Designing a minibinder for a PhoU domain-containing protein

The target is a PhoU domain-containing protein, with this sequence: MREKTVSDESIDGLVTLTERTVNLINQLSMPLVEVSLVIQKHMNQLMETLNQHLEATGETVPERVQNPWPLDKALVESNNSFALDKVMDIIDHQRMDILDTLIRVTLIEINATVIDAILALRQWEHLARSQLASATGPGQLFSPLSIPEDW

The starting binder has this sequence: MSEEEARELFEFAKEFLKFLLNHGFSIEKIVKIGSLLMLVFAKELGLEEYVEFLESFNGNITLEEFREGFKKYFGEYEEFLEFLDELEENQ

Every structure and outcome described here comes from computational prediction, and none has been measured.

What happens with F25M, in the loop between the binder's first two helices? Predicted affinity is far lower. In the parent, here the starting design, Phe25 rests against the target's Leu132 and Ala133, whereas the variant cannot be placed on the target with confidence. Methionine is hydrophobic too but more flexible, and it may fill this spot less well than the flat ring.

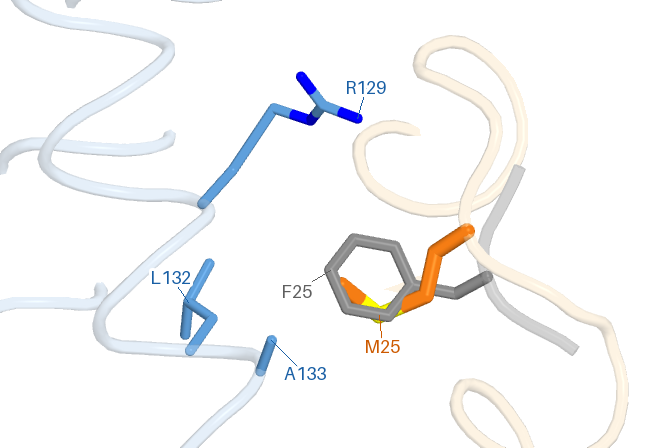
F25M beside target Arg129, Leu132 and Ala133, with the old side chain in gray, the new one in orange and target residues in blue. In every panel, a dashed line is a polar contact in that particular model; the discussion ignores those that don't recur across predictions.

How does E8A, in the binder's first helix, fare? It comes out behind in the prediction. Glu8 forms a hydrogen bond with the target's His93, while alanine, short and nonpolar, makes no lasting contact. The missing bond probably accounts for the loss.

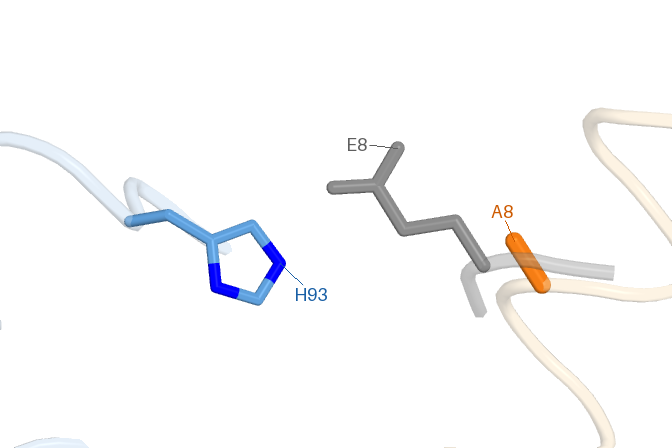
E8A near target His93.

What does V40I do in the binder's second helix? This variant is far inferior by the score. Isoleucine touches the target's Pro138 and Phe142 just as valine does, but contacts disappear elsewhere: binder Glu15 leaves target Leu37, binder Lys29 stops packing against target Ala133, and binder Leu36 leaves target Leu141. The extra methyl group may fit awkwardly and shift the binder.

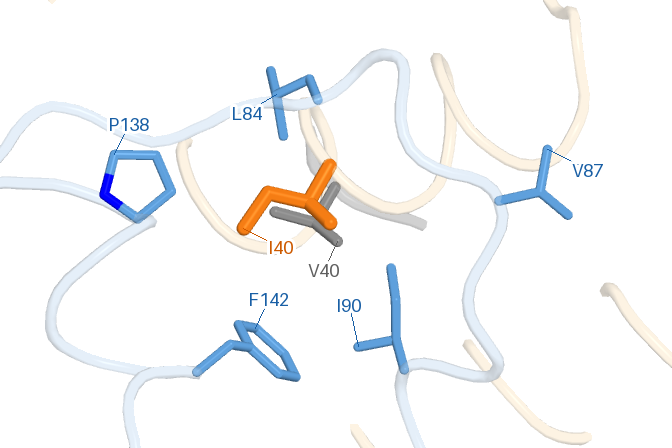
V40I among target Leu84, Val87, Ile90, Pro138 and Phe142.

What comes of combining L9I, F25Y and K32H? The variant falls far behind in the prediction, and its binding position becomes uncertain. In the parent, Leu9 in the first helix only grazes target Ile91, and Lys32 in the second only grazes target Thr136. Phe25 has the firmer contacts, with target Leu132 and Ala133, and tyrosine would bring a polar hydroxyl to that nonpolar patch. Still, any of the three substitutions could be responsible.

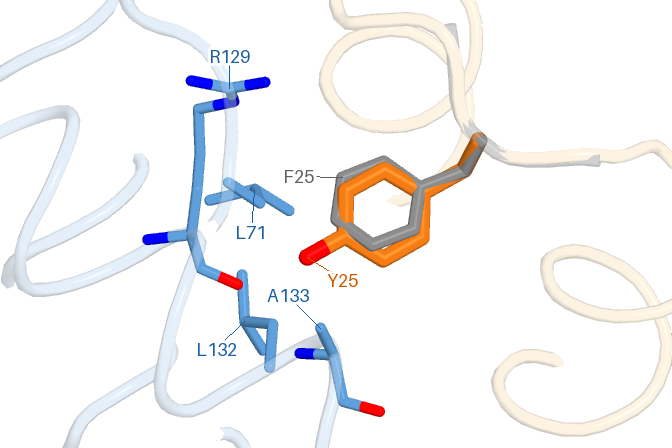
F25Y near target Leu71, Arg129, Leu132 and Ala133, with the variant laid onto the parent's pose.

How does L36Y, in the second helix, compare with the parent? Its predicted affinity is higher. The binder's Leu36 lies against the target's Gly137, Pro138 and Leu141. Tyrosine keeps those partners, extends to target Thr136 and forms a hydrogen bond with that residue's backbone. Glycine and proline offer a surface on which a ring can lie, and the added coverage and bond plausibly explain the gain. This variant becomes the parent.

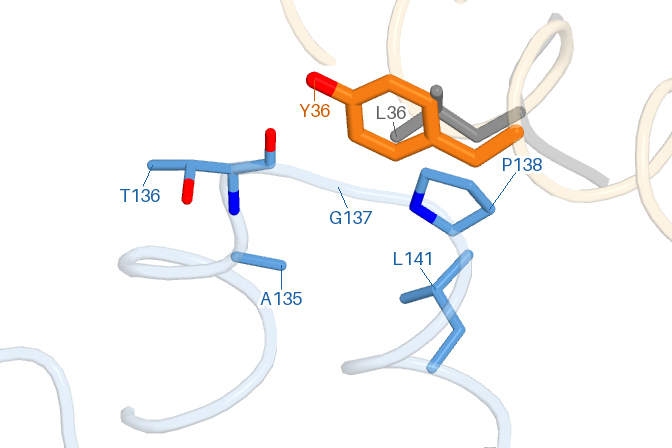
L36Y against target Ala135, Thr136, Gly137, Pro138 and Leu141.

What is the effect of F12K in the first helix? Predicted affinity drops sharply, and no reliable complex emerges. The parent's Phe12 sits among the target's Val33, Leu37 and Ile91, all hydrophobic. Lysine takes away the ring and brings a charge that these neighbors cannot pair with, a likely reason for the drop.

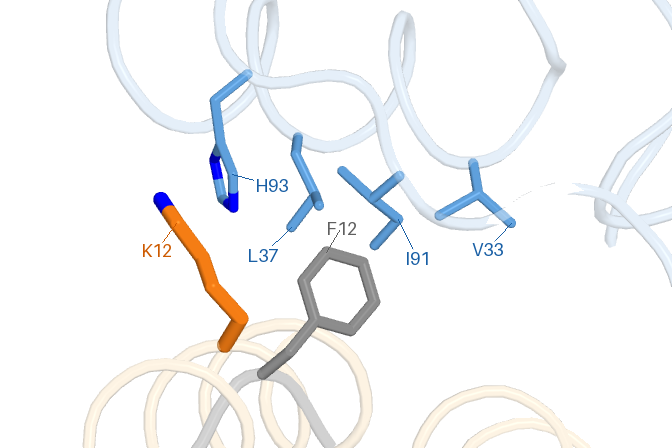
F12K near target Val33, Leu37, Ile91 and His93.

What about H23Q, toward the end of the first helix? It is about level with the parent by the score and is not kept. His23 hydrogen-bonds to the target's Gln40 and Arg129 and also touches Pro68 and Glu125. Glutamine engages only Arg129, bonding through both its side chain and its backbone, while binder Lys29 loses its bond to the backbone of target Ala135. Either polar side chain seems able to serve here.

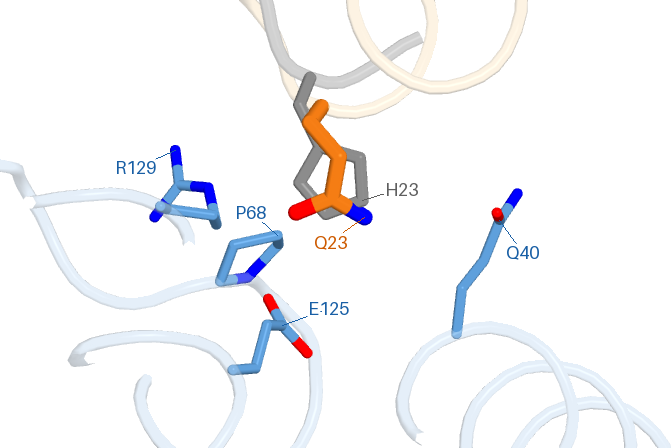
H23Q with target Gln40, Pro68, Glu125 and Arg129.

How do F12L, F19D and L37K perform together? The variant is far inferior by the score and has no dependable placement. In the parent's first helix, Phe12 meets target Val33, Leu37 and Ile91, and Phe19 meets target Ser36, Gln40 and Leu132. The binder's own Leu37, in the second helix, meets target Leu141 and Phe142. Shrinking one hydrophobic side chain and replacing two with charges probably undermines the nonpolar interface, though their shares cannot be separated.

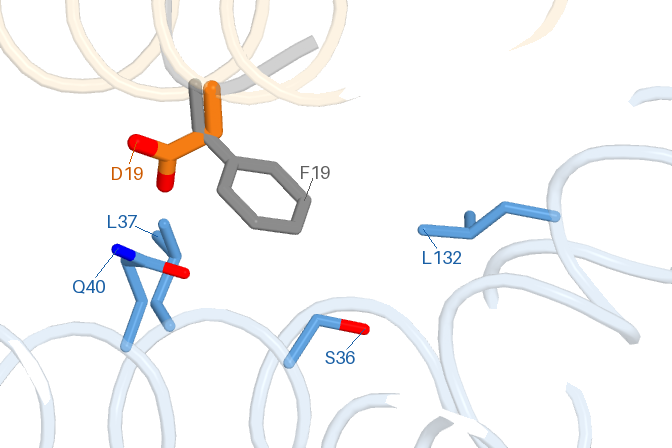
F19D near target Ser36, Leu37, Gln40 and Leu132, with the variant laid onto the parent's pose.

What follows from F16Q, in the middle of the first helix? The variant comes out far behind, with no convincing binding position in the prediction. The parent's Phe16 is surrounded by the target's Val33, Ser36, Leu37 and Leu132. A polar amide would cover this mostly hydrophobic site poorly and find few hydrogen-bond partners to replace the water it gives up.

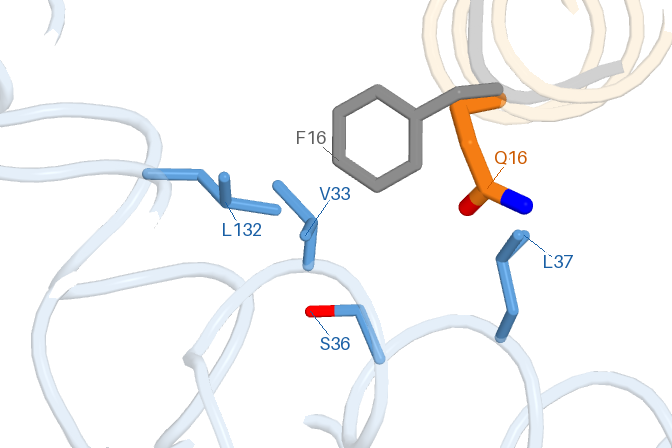
F16Q near target Val33, Ser36, Leu37 and Leu132, with the variant laid onto the parent's pose.

What happens when F16W and L20M in the first helix join E44V in the second? Predicted affinity is much lower. Trp16 keeps target Val33, Leu37 and Leu132, loses Ser36, reaches Leu141 and bonds to the backbone of Val33. Met20 presses on target Leu132, which leucine only brushes. Position 44 trades target Ile90 for Val87, and binder Phe25 picks up target Leu71. These contacts do not explain the loss, although crowding by tryptophan is possible. New contacts alone need not improve a design.

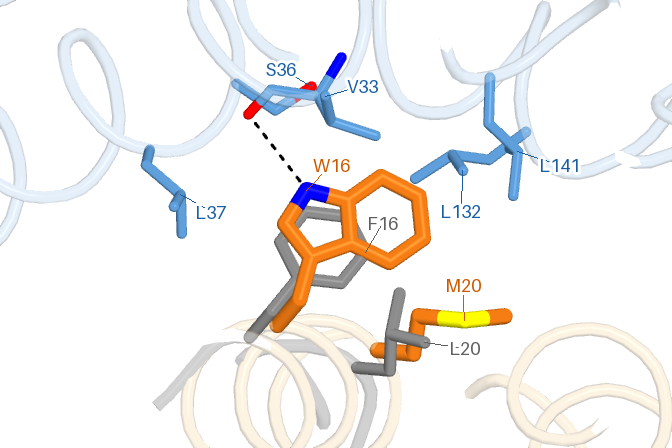
F16W and L20M among target Val33, Ser36, Leu37, Leu132 and Leu141.

What does the charge reversal K43E do in the second helix? Predicted affinity is essentially unchanged, and the parent stays. Lys43 leans on the target's Leu84, whereas glutamate holds no steady contact. That interaction evidently contributes little.

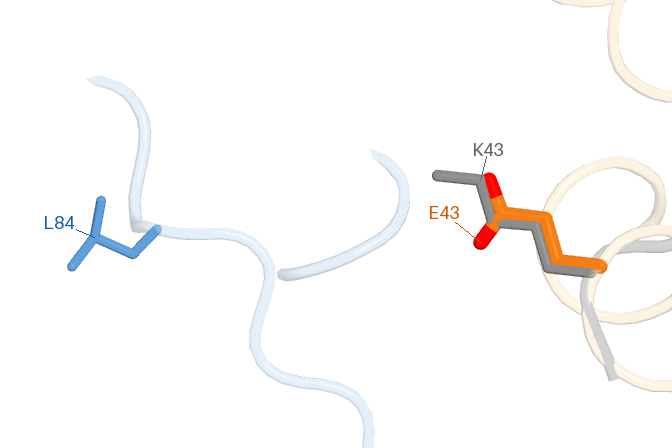
K43E beside target Leu84.

How does K43E fare together with F25E and Y36W? The variant roughly ties with the parent in the prediction and is not adopted. Glu25 gives up target Leu132 and Ala133, Glu43 only skims target Leu84, and binder Lys29 loses its hold on target Ala133 and Ala135. Trp36 lacks tyrosine's bond to target Thr136, but covers the same surface plus Ala135, while binder Phe12 gains target Met96. These gains may offset the losses. Phe25 is therefore replaceable in some settings, and lost packing alone may not explain the F25M result.

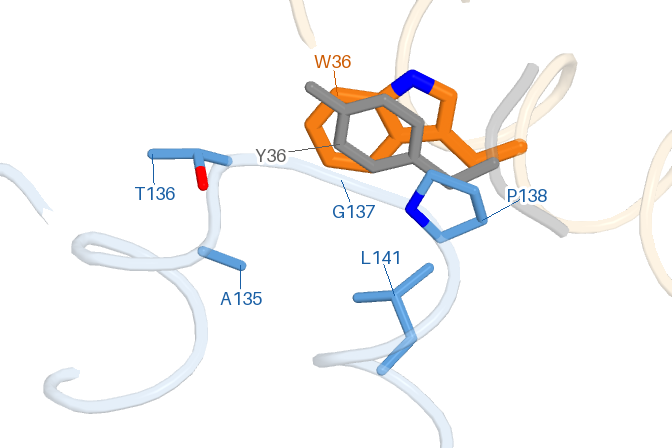
Y36W over target Ala135, Thr136, Gly137, Pro138 and Leu141.

What is the result of F41H in the second helix? By the score it is greatly inferior, and the model finds no trustworthy arrangement for the pair. The parent's Phe41 lies against the target's Ile90. Histidine keeps a ring, but a smaller and more polar one, which suggests that hydrophobic character matters here as well as flat shape.

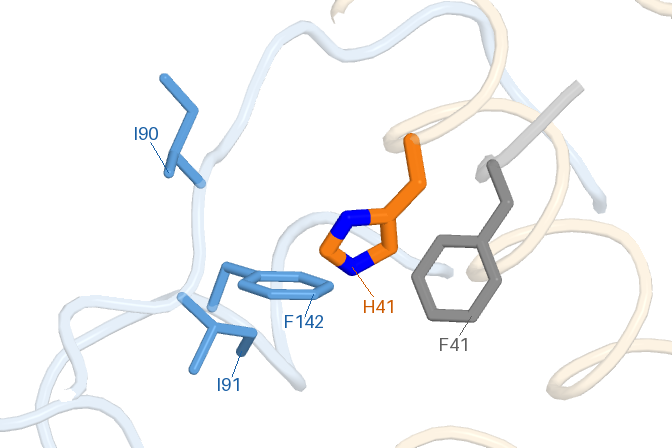
F41H near target Ile90, Ile91 and Phe142.

Where does a variant with Y36F, V40F and K71A land? It comes out behind in the prediction. Without a hydroxyl, Phe36 cannot bond to the backbone of target Thr136, and it also loses Leu141. At binder position 40, phenylalanine keeps target Ile90 and Phe142 but exchanges Pro138 for Leu84, which binder Lys43 no longer touches. Position 71, in the fourth helix, has no stable target contact before or after. The changes at 36 and 40 are the likelier causes, but neither is isolated.

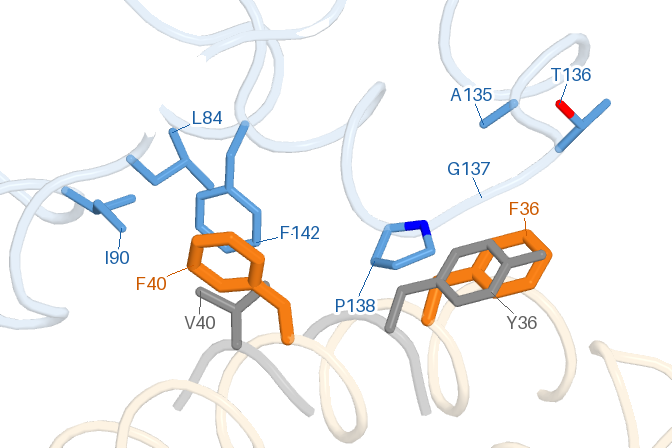
Y36F and V40F among target Leu84, Ile90, Thr136, Gly137, Pro138 and Phe142.

What do F16M, Y36K and E44F do as a set? Predicted affinity is far lower, and the complex cannot be modelled confidently. The parent loses the Phe16 ring from the site around target Val33, Leu37 and Leu132, and the Tyr36 ring from target Thr136, Gly137, Pro138 and Leu141. A bulky ring meanwhile replaces Glu44 beside target Ile90. Flexible or charged chains may be poor stand-ins for the two original rings, though no single substitution can be blamed.

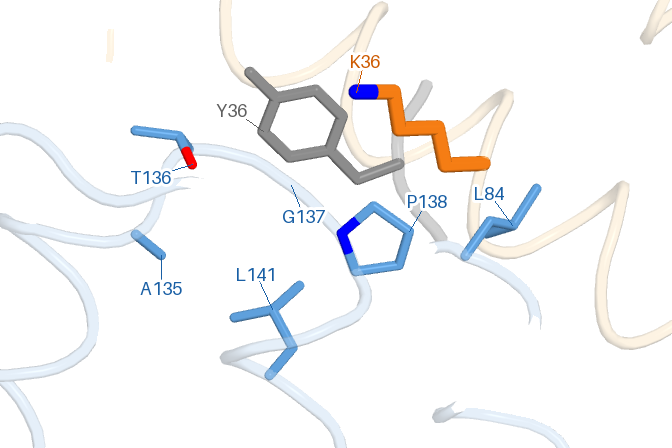
Y36K near target Leu84, Thr136, Gly137, Pro138 and Leu141.

How does the combination of F19Y, F25T and E44R turn out? It is inferior by the score. Tyr19 retains target Ser36, Gln40 and Leu132 and adds Leu37. Thr25, however, lets go of target Leu132 and Ala133, and Arg44 leaves target Ile90 and merely brushes Met88. Elsewhere, binder Leu9 gains target Ile91 and binder Phe12 gains target Met96, while binder His23 loses target Glu125. The lost packing may outweigh the gains, but the individual effects are unresolved.

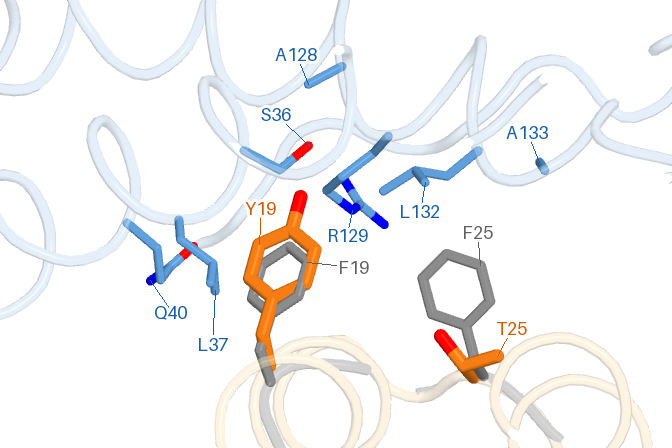
F19Y and F25T near target Ser36, Leu37, Gln40, Arg129, Leu132 and Ala133.

What happens with E5R and H23Q in the first helix, plus E28Q in the second? The variant comes out ahead in the prediction and becomes the parent. Glu5 has no steady partner, whereas the longer arginine bonds to the backbone of target Ile90. Gln23 keeps histidine's bonds to target Gln40 and Arg129 but drops Pro68 and Glu125. Position 28 makes no lasting contact either way. Since H23Q alone is neutral, Arg5 is a plausible source of the gain, though it is not tested separately and the removal of negative charges could also matter.

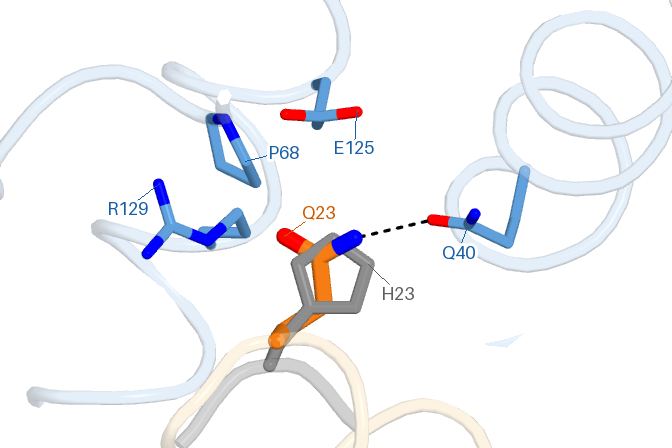
H23Q beside target Gln40, Pro68, Glu125 and Arg129.

What does Y36L, which restores the starting residue, do in this parent? Predicted affinity is about the same, so tyrosine stays. Leucine lacks the hydrogen bond to the backbone of target Thr136, but now touches that residue as well as Gly137, Pro138 and Leu141. Tyrosine's earlier advantage thus appears to depend on the rest of the binder, and covering this surface may matter more than the bond.

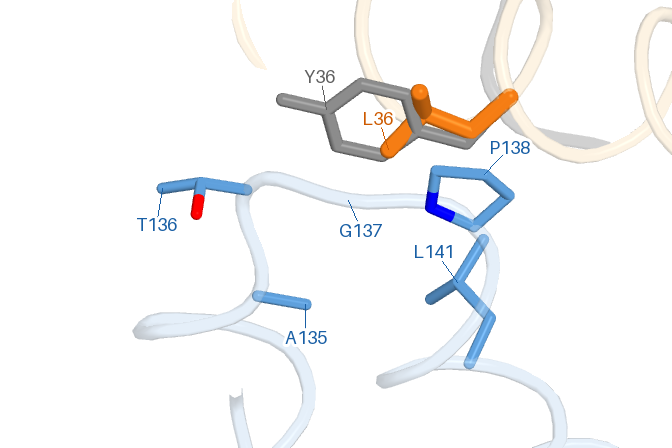
Y36L against target Ala135, Thr136, Gly137, Pro138 and Leu141.

The best design overall carries E5R, H23Q, E28Q and L36Y. Its modelled interface is confident, and its predicted affinity is far higher than that of the starting design.

Its sequence is: MSEERARELFEFAKEFLKFLLNQGFSIQKIVKIGSYLMLVFAKELGLEEYVEFLESFNGNITLEEFREGFKKYFGEYEEFLEFLDELEENQ

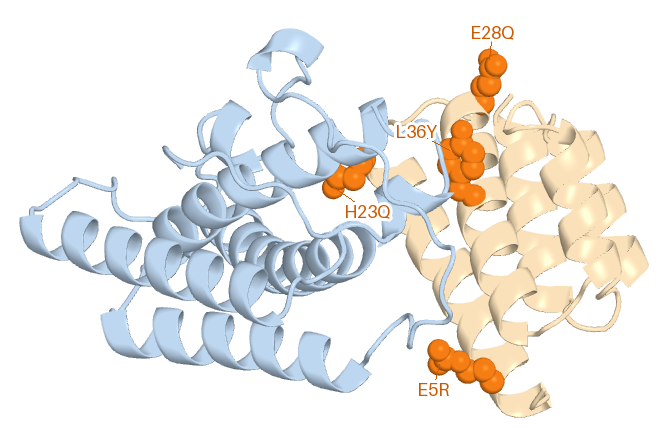
The final complex, with the target in pale blue, the binder in pale orange and the side chains that differ from the start as orange spheres.

For this target, the predictions favor a hydrophobic face built from the binder's first two helices. On the first, they favor phenylalanine at 12 and 16, against target Val33, Leu37, Ile91 and Leu132, and a ring at 19, near target Ser36 and Gln40. On the second, they favor valine at 40 and phenylalanine at 41, against target Ile90, Pro138 and Phe142. Binder Ile33 and Leu37 complete this face at target Leu141, though neither is tested alone. Position 36 suits a sizable hydrophobic side chain across target Thr136, Gly137 and Pro138: tyrosine does well, and leucine or tryptophan can match it in some settings. Phenylalanine is the safest choice at 25, beside target Leu132 and Ala133.

Around this face, the predictions favor polar side chains that can form hydrogen bonds: glutamine or histidine at 23 for target Gln40 and Arg129 and, more tentatively, arginine at 5 for the backbone of target Ile90. Glutamate is preferred to alanine at 8, although its bond to target His93 is not a steady feature of the final model. Position 43 accepts either charge. The predictions argue against charged or polar residues at 12, 16 and 41 and against extra bulk at 40, and they show that even a mild hydrophobic exchange, such as F25M or V40I, can be costly.